Editing a minibinder against a SET domain protein

The starting design was a 67-residue minibinder, modelled with its helix lying across a SET domain-containing protein from Candidatus Kaiserbacteria. All structures and binding effects described here, however plausible, were computed rather than measured.

Target sequence: MSSEPHAVRPRPGLGSGLFAARRFLKGEFVVEYTGERIPTSYADTLSSRYLFEVDDAWTIDAGEERHKGRFVNHSCAPNCEASARGGRIFIHAARAIAAGEELTIDYGDEYFDEFIRPVGCKCRQCSEQ

Starting binder sequence: QGVRIEVRRDAQGRTIYEVYIEENVFAFLVLPDGRLVLVELKVYGLDPNEAFRLKIHARRVLARALR

Modelled complex:
């Protein structure tokens, strides 16, 4: 029985991403950003590439590849939205998503710093300028 | 621990904060209004998504340190 709603796939030259394996409706739960829940002050000392800050007190470290949320990449025009509830991070569809689309979120307003612009956000919208 | 912050001045006398995460370097300029602008990036063995993730981490660490 294969009911996996999403799949990790390579993005040539860009690492891996998480892709819809079926249609998602607006507001539908997509994936949780799971990982080790650690104090944010401790997380600030780590070199982990997959930290997700919940708040000033707690951060989630998705250091292991079994945590599928780590594969949700940034987009300046995302199709998903992350929200915190009870110390956990849940990702929901922000609009209808077709099977085959990459699942993305906006990691925050600091995304628009000058460096992101020079290297180019690799979302579909930025890549199609 | 793999994260440290160094401070230097550029040729125009502006303050630059260099955030080191292991051998990777993310250098930020602090604007007069307090915003952090990435002005230099040196990364090694990272794909673009990993480098982007570390940049976010570096920025948050620096922002918290400057509060």
């Amino acid at each position: 029985m294969s009911s996996e709603p999403h799949a990790v796939r390579p993005r040539p030259g860009l690492g891996s991403g998480l892709f819809a394996a079926r249609r998602f409706l607006k507001g539908e739960f997509v994936v949780e950003y799971t990982g080790e829940r650690i104090p944010t002050s401790y997380a600030d000392t780590l070199s982990s590439r997959y930290l997700f800050e919940v708040d000033d007190a707690w951060t989630i470290d998705a250091g292991e590849e079994r945590h599928k949320g780590r594969f949700v990449n940034h987009s300046c025009a995302p199709n998903c939205e992350a929200s915190a509830r009870g110390g956990r991070i849940f990702i929901h569809a922000a609009r209808a998503i077709a099977a085959g689309e990459e699942l993305t979120i906006d990691y925050g307003d600091e995304y628009f710093d000058e460096f992101i612009r020079p290297v180019g956000c690799k979302c579909r919208q930025c890549s199609e300028q | 621990q793999g994260v440290r912050i160094e401070v230097r001045r550029d040729a125009q006398g502006r303050t630059i904060y260099e955030v080191y995460i292991e051998e990777n370097v993310f250098a930020f300029l602090v604007l007069p209004d307090g915003r952090l602008v990435l002005v230099e990036l040196k990364v090694y063995g990272l794909d673009p998504n990993e480098a982007f993730r570390l940049k976010i981490h570096a920025r948050r660490v620096l922002a918290r340190a400057l509060r």

Early in the binder's helix, Arg53 reached toward the target's Tyr107. Midway, His57 lay against target Asp44 and Leu51, and at the far end several arginines met acidic target residues. Each mutant was built from and compared with the reference, the best design so far. Edited residues always belong to the binder, and the partners they touch belong to the target.

The first mutant had phenylalanine in place of Leu54, which lay against target Arg49, and valine in place of Ile56, which touched Tyr107. Predicted binding was about the same, and the start remained the reference. The new ring spread across target Ser47 to Arg49, but valine only grazed Tyr107 and salt bridges to Asp113 disappeared, so gains and losses may have cancelled.

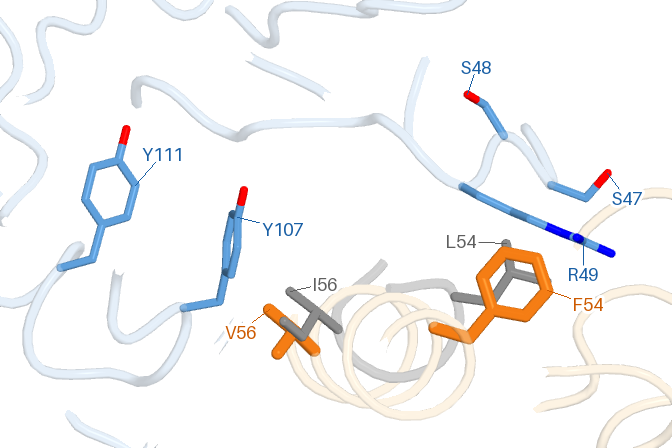
Phenylalanine at 54 and valine at 56 near target Arg49 and Tyr107, with old side chains gray, new ones orange and target residues blue. The close-ups each come from a single predicted structure, whose polar contacts are dashed; only those that persist from model to model count as bonds in the text.

Next came threonine in place of Gly2 and methionine in place of both Lys55 and His57, which had bonded to target Thr45, Asp113 and Leu46, respectively. This mutant was predicted to bind far less strongly. It could not be placed reliably on the target, leaving the cause open.

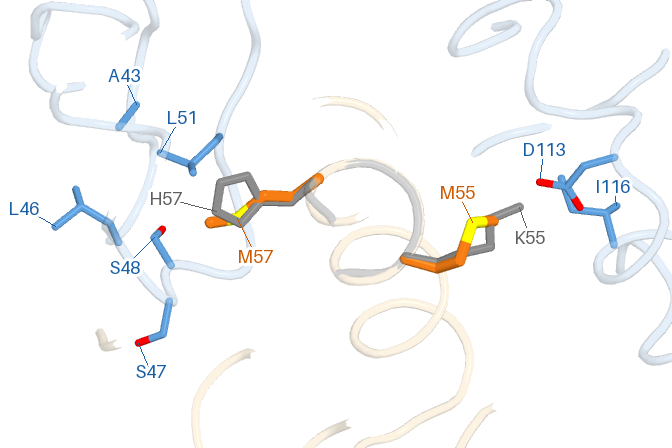
Methionines at 55 and 57, overlaid on the earlier pose, near target Leu46, Leu51 and Asp113.

Serine went in place of Gln1, which grazed target Thr45, and tyrosine in place of Leu54, beside Arg49. The computed outcome was an improvement, and this became the reference. Serine stayed peripheral, while tyrosine hydrogen-bonded to target Arg49 and the Ser47 backbone. A ring bearing a hydroxyl plausibly suited this polar loop.

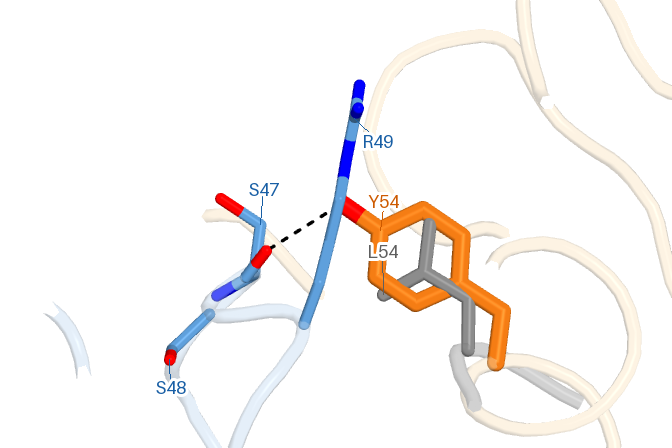
Tyrosine in place of Leu54, with target Ser47, Ser48 and Arg49.

Another mutant put isoleucine in place of Leu38, glutamate in place of Leu46 and leucine in place of Arg53. The original leucines lay near target Ile116 and Arg49, while the arginine hydrogen-bonded to Tyr107 and the backbone of Arg70 and Val72. The edits yielded a far looser predicted binder. The pose moved, and although glutamate paired with target Arg49, leucine at 53 offered only packing. Losing the arginine's hydrogen bonds probably outweighed the new salt bridge.

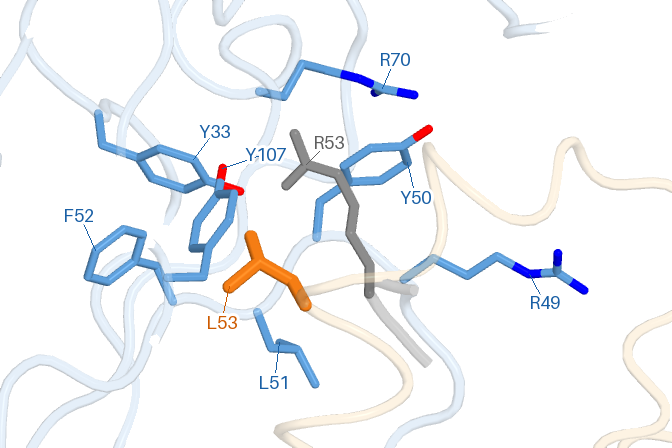
Leucine in place of Arg53, with target Tyr33, Phe52, Arg70 and Tyr107.

Isoleucine in place of Leu36, near target Phe112, came with serine in place of Asp47, on Leu14 and Gly15, and glutamine in place of Asn49, which bonded to Arg11 and Leu14. Modelled binding was much weaker. Isoleucine and serine made little contact, and glutamine kept only its packing on target Asn73. Its longer side chain may have misplaced the amide.

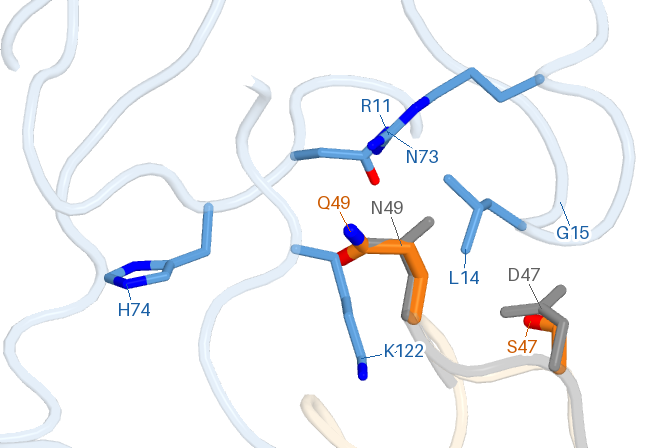
Glutamine at 49 and serine at 47, with target Arg11, Leu14 and Asn73.

Glutamate went in place of Arg35, tyrosine in place of Phe52 and isoleucine in place of Lys55. Their partners had included target Phe112, His74 and Asp113, respectively. The mutant was expected to bind less strongly. Tyrosine and isoleucine both reached target Ile116, but glutamate found no partner and the binder's Arg60 lost its bond to the target's Tyr107 backbone. The added packing apparently did not compensate.

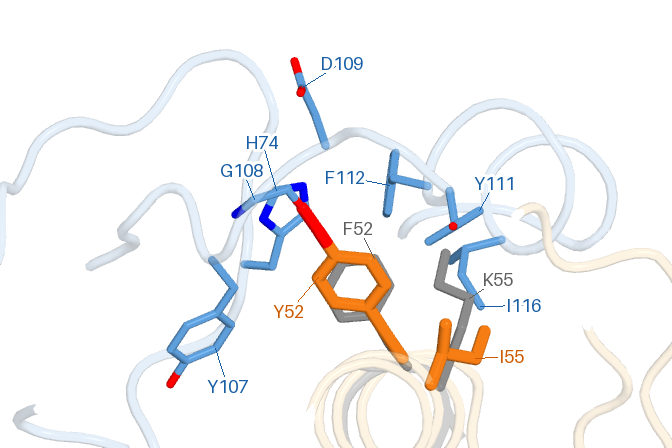
Tyrosine at 52 and isoleucine at 55, with target His74, Tyr107 and Ile116.

Lysine in place of Pro48, which touched target Leu14 and Lys122, accompanied asparagine in place of Arg64, paired with Asp44 and Glu53, and glutamate in place of Arg67, near Asp56. The predicted outcome was a large loss, with no dependable pose. Removing positive charge opposite an acidic patch could explain it, as could disturbing the start of the helix.

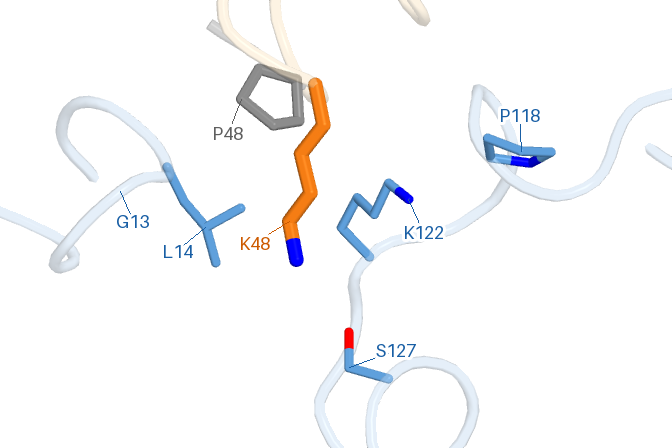
Lysine in place of Pro48, overlaid on the earlier pose, near target Leu14 and Lys122.

Alanine was then tried in place of Pro48, on target Leu14 and Lys122, with histidine in place of Glu50, paired with Arg49, and valine in place of Ile56, grazing Tyr107. This yielded a looser modelled binder. Histidine hydrogen-bonded to target Arg49 and Tyr50, while alanine and valine made little contact. The missing salt bridge and proline packing were both plausible costs.

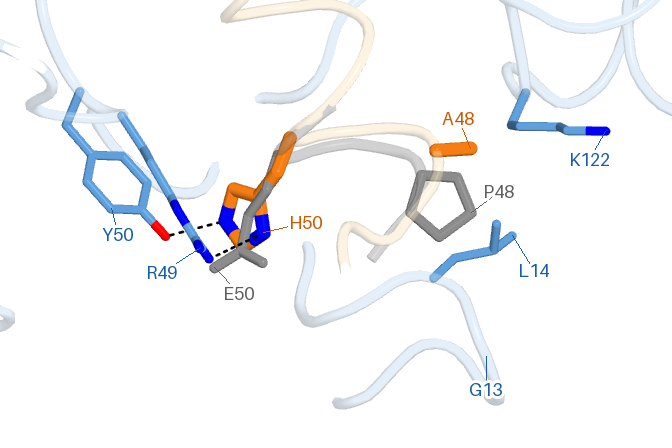
Alanine at 48 and histidine at 50, with target Leu14, Arg49 and Tyr50.

Asparagine in place of Ser1, isoleucine in place of Leu36 and leucine in place of Arg59 altered residues with little or no target contact. Computed binding was about the same, so the reference stood. In a shifted pose, asparagine met target Thr45 and leucine met Tyr111 and Phe112, perhaps offset by the loss of binder Arg60's hydrogen bond.

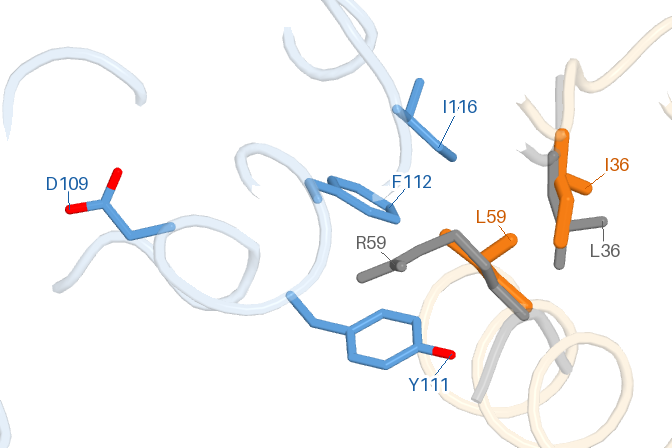
Leucine at 59 and isoleucine at 36, with target Tyr111 and Phe112.

Proline went in place of Glu40 and glycine in place of Ala51, residues that only brushed target Ile116 and Val119. This mutant was predicted to bind far less strongly, and its placement was uncertain. The binder's own fold may have suffered, since proline interrupts a strand's hydrogen bonding and glycine loosens a helix.

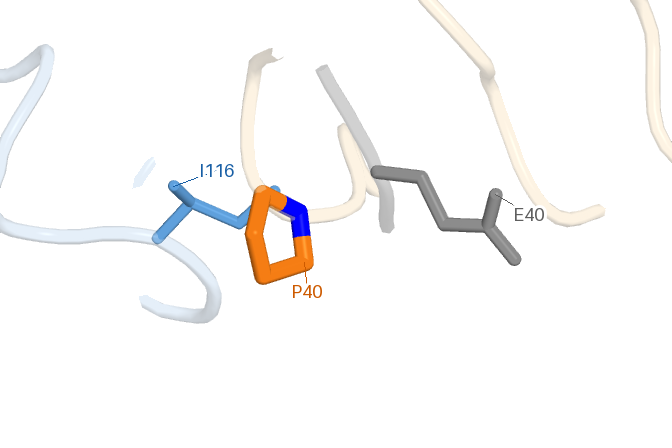
Proline in place of Glu40, overlaid on the earlier pose, near target Ile116.

Leucine in place of Glu22, which bonded to target Ser47, was joined by phenylalanine in place of Glu40, near Ile116, and histidine in place of Asn49, which bonded to Arg11 and Leu14. The modelled outcome was a loss. Phenylalanine found no partner, and although histidine packed more widely, the hydrogen bonds to target Ser47 and Leu14 vanished. Extra bulk seemed a poor substitute.

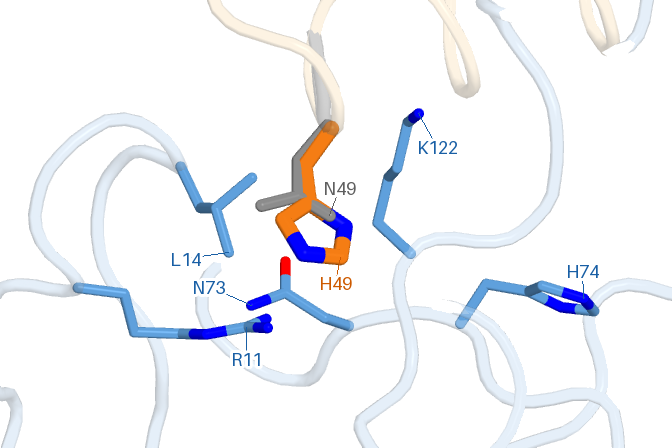
Histidine in place of Asn49, with target Arg11, Leu14, Asn73 and Lys122.

Tyrosine went in place of both Asp47, on target Leu14 and Gly15, and Lys55, on Asp113, with aspartate in place of Asn49, the partner of Arg11 and Leu14. The result was a far looser predicted binder. The rings found packing and aspartate paired with target Arg11, but the bond to the Leu14 backbone went. Aspartate lacks asparagine's hydrogen-bond donor, which may have mattered.

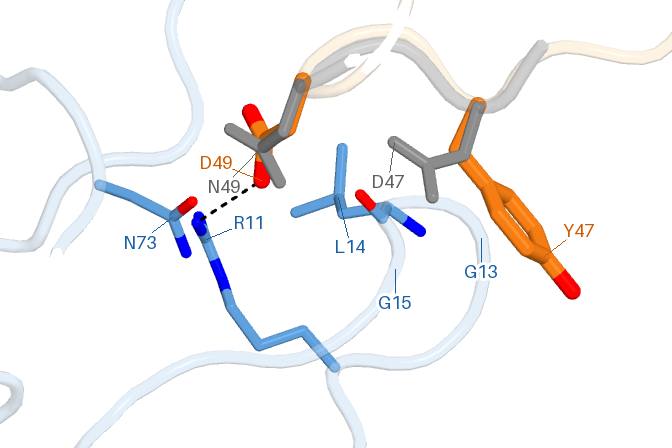
Aspartate at 49 and tyrosine at 47, with target Arg11, Gly13, Leu14 and Gly15.

The next mutant had isoleucine in place of Leu36, near target Phe112, tyrosine in place of Phe52, on His74, and asparagine in place of Tyr54, bonded to Ser47 and Arg49. Predicted binding was much weaker. The new tyrosine hydrogen-bonded to target His74, but asparagine hardly reached the Ser47 loop, suggesting that polarity without size was insufficient at 54.

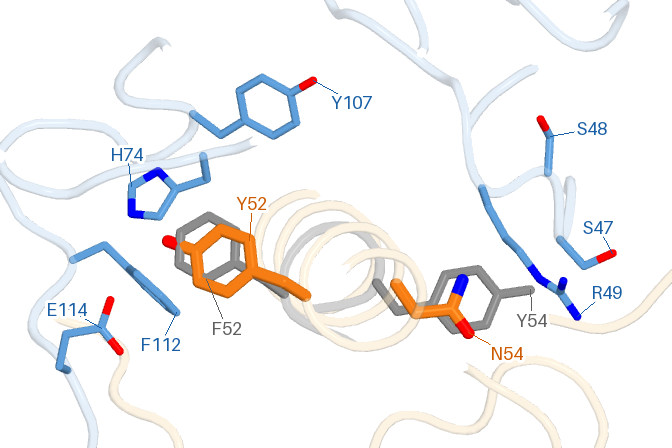
Tyrosine at 52 and asparagine at 54, with target Ser47, Arg49 and His74.

Serine in place of Arg35, tyrosine in place of Val37 and alanine in place of Lys55 changed residues resting on target Phe112, Phe115 and Asp113. The mutant was expected to bind less strongly. Tyrosine and alanine found aromatic neighbours, but serine made no lasting contact and binder Arg60 lost its hydrogen bond. No single cause stood out.

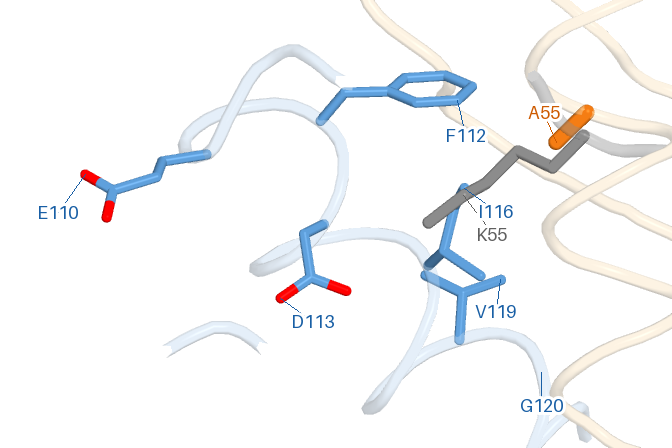
Alanine in place of Lys55, with target Phe112 and Asp113.

Glutamine in place of Ser1, near target Thr45, came with tyrosine in place of Lys55, on Asp113, and valine in place of Ile56, near Tyr107. The computed outcome was a loss. Tyrosine settled against target Tyr111 and Phe115 while the other two stayed marginal. Contacts lost by binder Pro48 and Arg60 may have contributed, though the evidence was mixed.

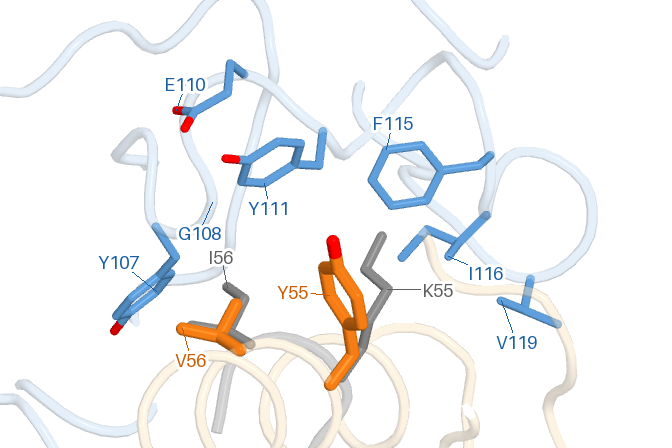
Tyrosine at 55 and valine at 56, with target Tyr107, Tyr111 and Phe115.

Glutamine went in place of Val37, on target Phe115, glutamate in place of Leu41, on Val119, and valine in place of Phe52, on His74, Glu110 and Gly120. Together they yielded a tighter predicted binder, which became the reference. The two polar residues made no lasting contact, and valine sat against target His74 and Tyr107 in a shifted pose. A smaller residue may have let the helix settle, but the contacts alone did not explain the gain.

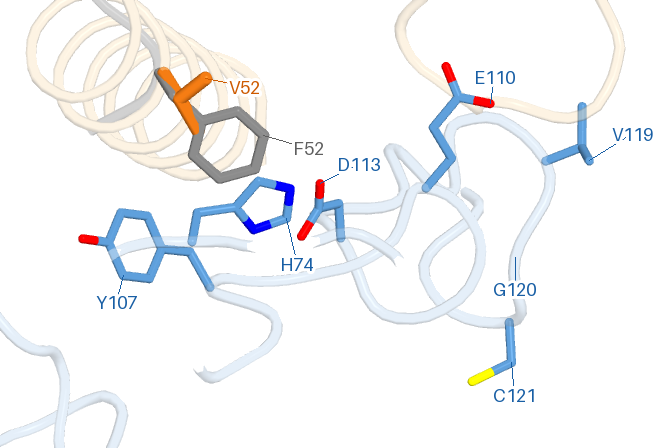
Valine in place of Phe52, with target His74 and Tyr107.

Asparagine in place of Ser1, near target Thr45, accompanied lysine in place of Arg35, on Phe115, and glutamine in place of Glu50, paired with Arg49. Modelled binding was weaker. Despite new bonds to target Thr45 and Glu114, neutral glutamine could not keep the Arg49 salt bridge, again suggesting that charge mattered at 50.

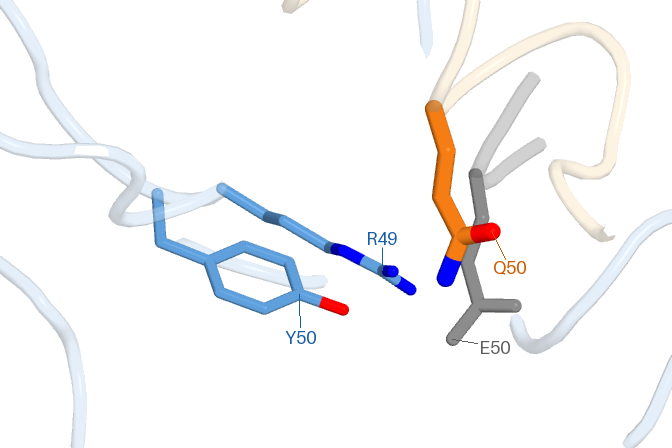
Glutamine in place of Glu50, with target Arg49 and Tyr50.

Threonine went in place of Arg53, bonded to target Arg70, Val72 and Tyr107, glutamine in place of Arg60, near Glu53, and glutamate in place of Leu66, on Ile116. The mutant was predicted to bind far less strongly, and no trustworthy pose emerged. Losing the long arginine at 53 was a likely cause, though it was not tested alone.

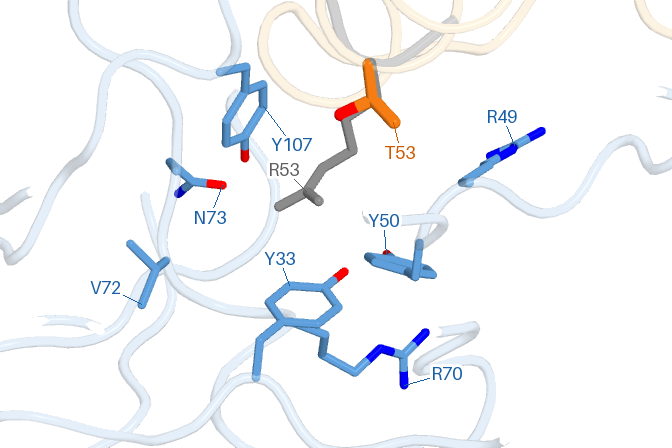
Threonine in place of Arg53, overlaid on the earlier pose, near target Arg70, Val72 and Tyr107.

Tyrosine in place of Asp47, on target Leu14 and Gly15, came with aspartate in place of Glu50, paired with Arg49, and asparagine in place of Arg59, grazing Glu110. The predicted outcome was an improvement, giving a new reference. Tyrosine covered target Gly13 to Gly15, aspartate kept the salt bridge, and the new asparagine had no steady partner. As the pose adjusted, binder Asn49 gained hydrogen bonds to target Asn73 and Tyr107. Keeping that amide may explain why this mutant fared better than the earlier one with tyrosine at 47.

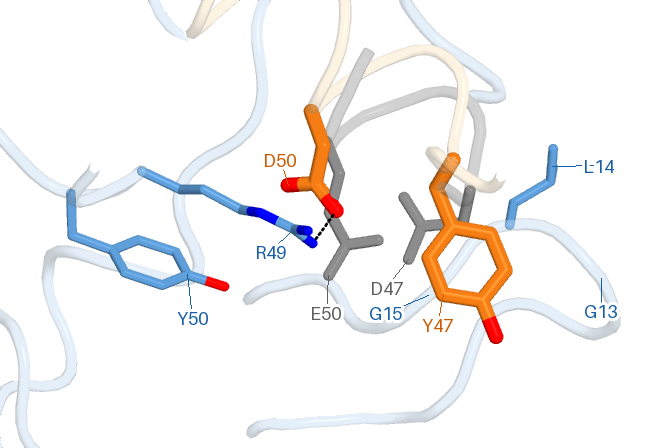
Tyrosine at 47 and aspartate at 50, with target Gly13, Leu14, Gly15 and Arg49.

That mutant was the best overall, predicted to bind far better than the start and with a confidently modelled interface. It carried forward Ser1, Gln37, Glu41, Tyr47, Asp50, Val52, Tyr54 and Asn59.

Final binder sequence: SGVRIEVRRDAQGRTIYEVYIEENVFAFLVLPDGRLQLVEEKVYGLYPNDAVRYKIHANRVLARALR

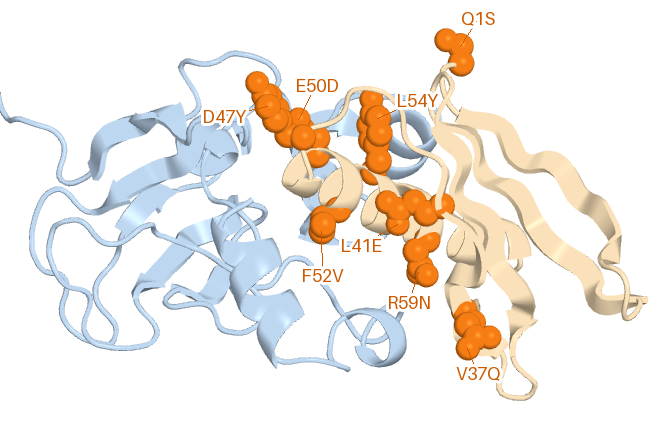
The final complex, with the target pale blue, the binder pale orange and side chains changed from the start as orange spheres.

For this target, the predictions favored a helix with well-placed polar groups, although edits always came in sets and individual roles remain inferences. On the binder, that meant asparagine at 49 for hydrogen bonds around target Asn73, an acid at 50 for target Arg49, arginine at 53 to reach target Tyr107 and the Arg70 backbone, and tyrosine at 54 for the target's Ser47 loop. The best design also had a flat ring at 47 against the target's glycine-rich loop and a compact valine at 52, and it kept His57 and the arginines at 64 and 67, the latter pair facing the target's acidic patch.

The predictions disfavored mutants that neutralized position 50, shortened 53, put a small polar residue at 54, replaced the binder's Asn49, removed the terminal positive charges or introduced residues likely to disrupt its strand and helix. Extra packing around target Tyr111 to Ile116 brought no predicted gain in the combinations tried.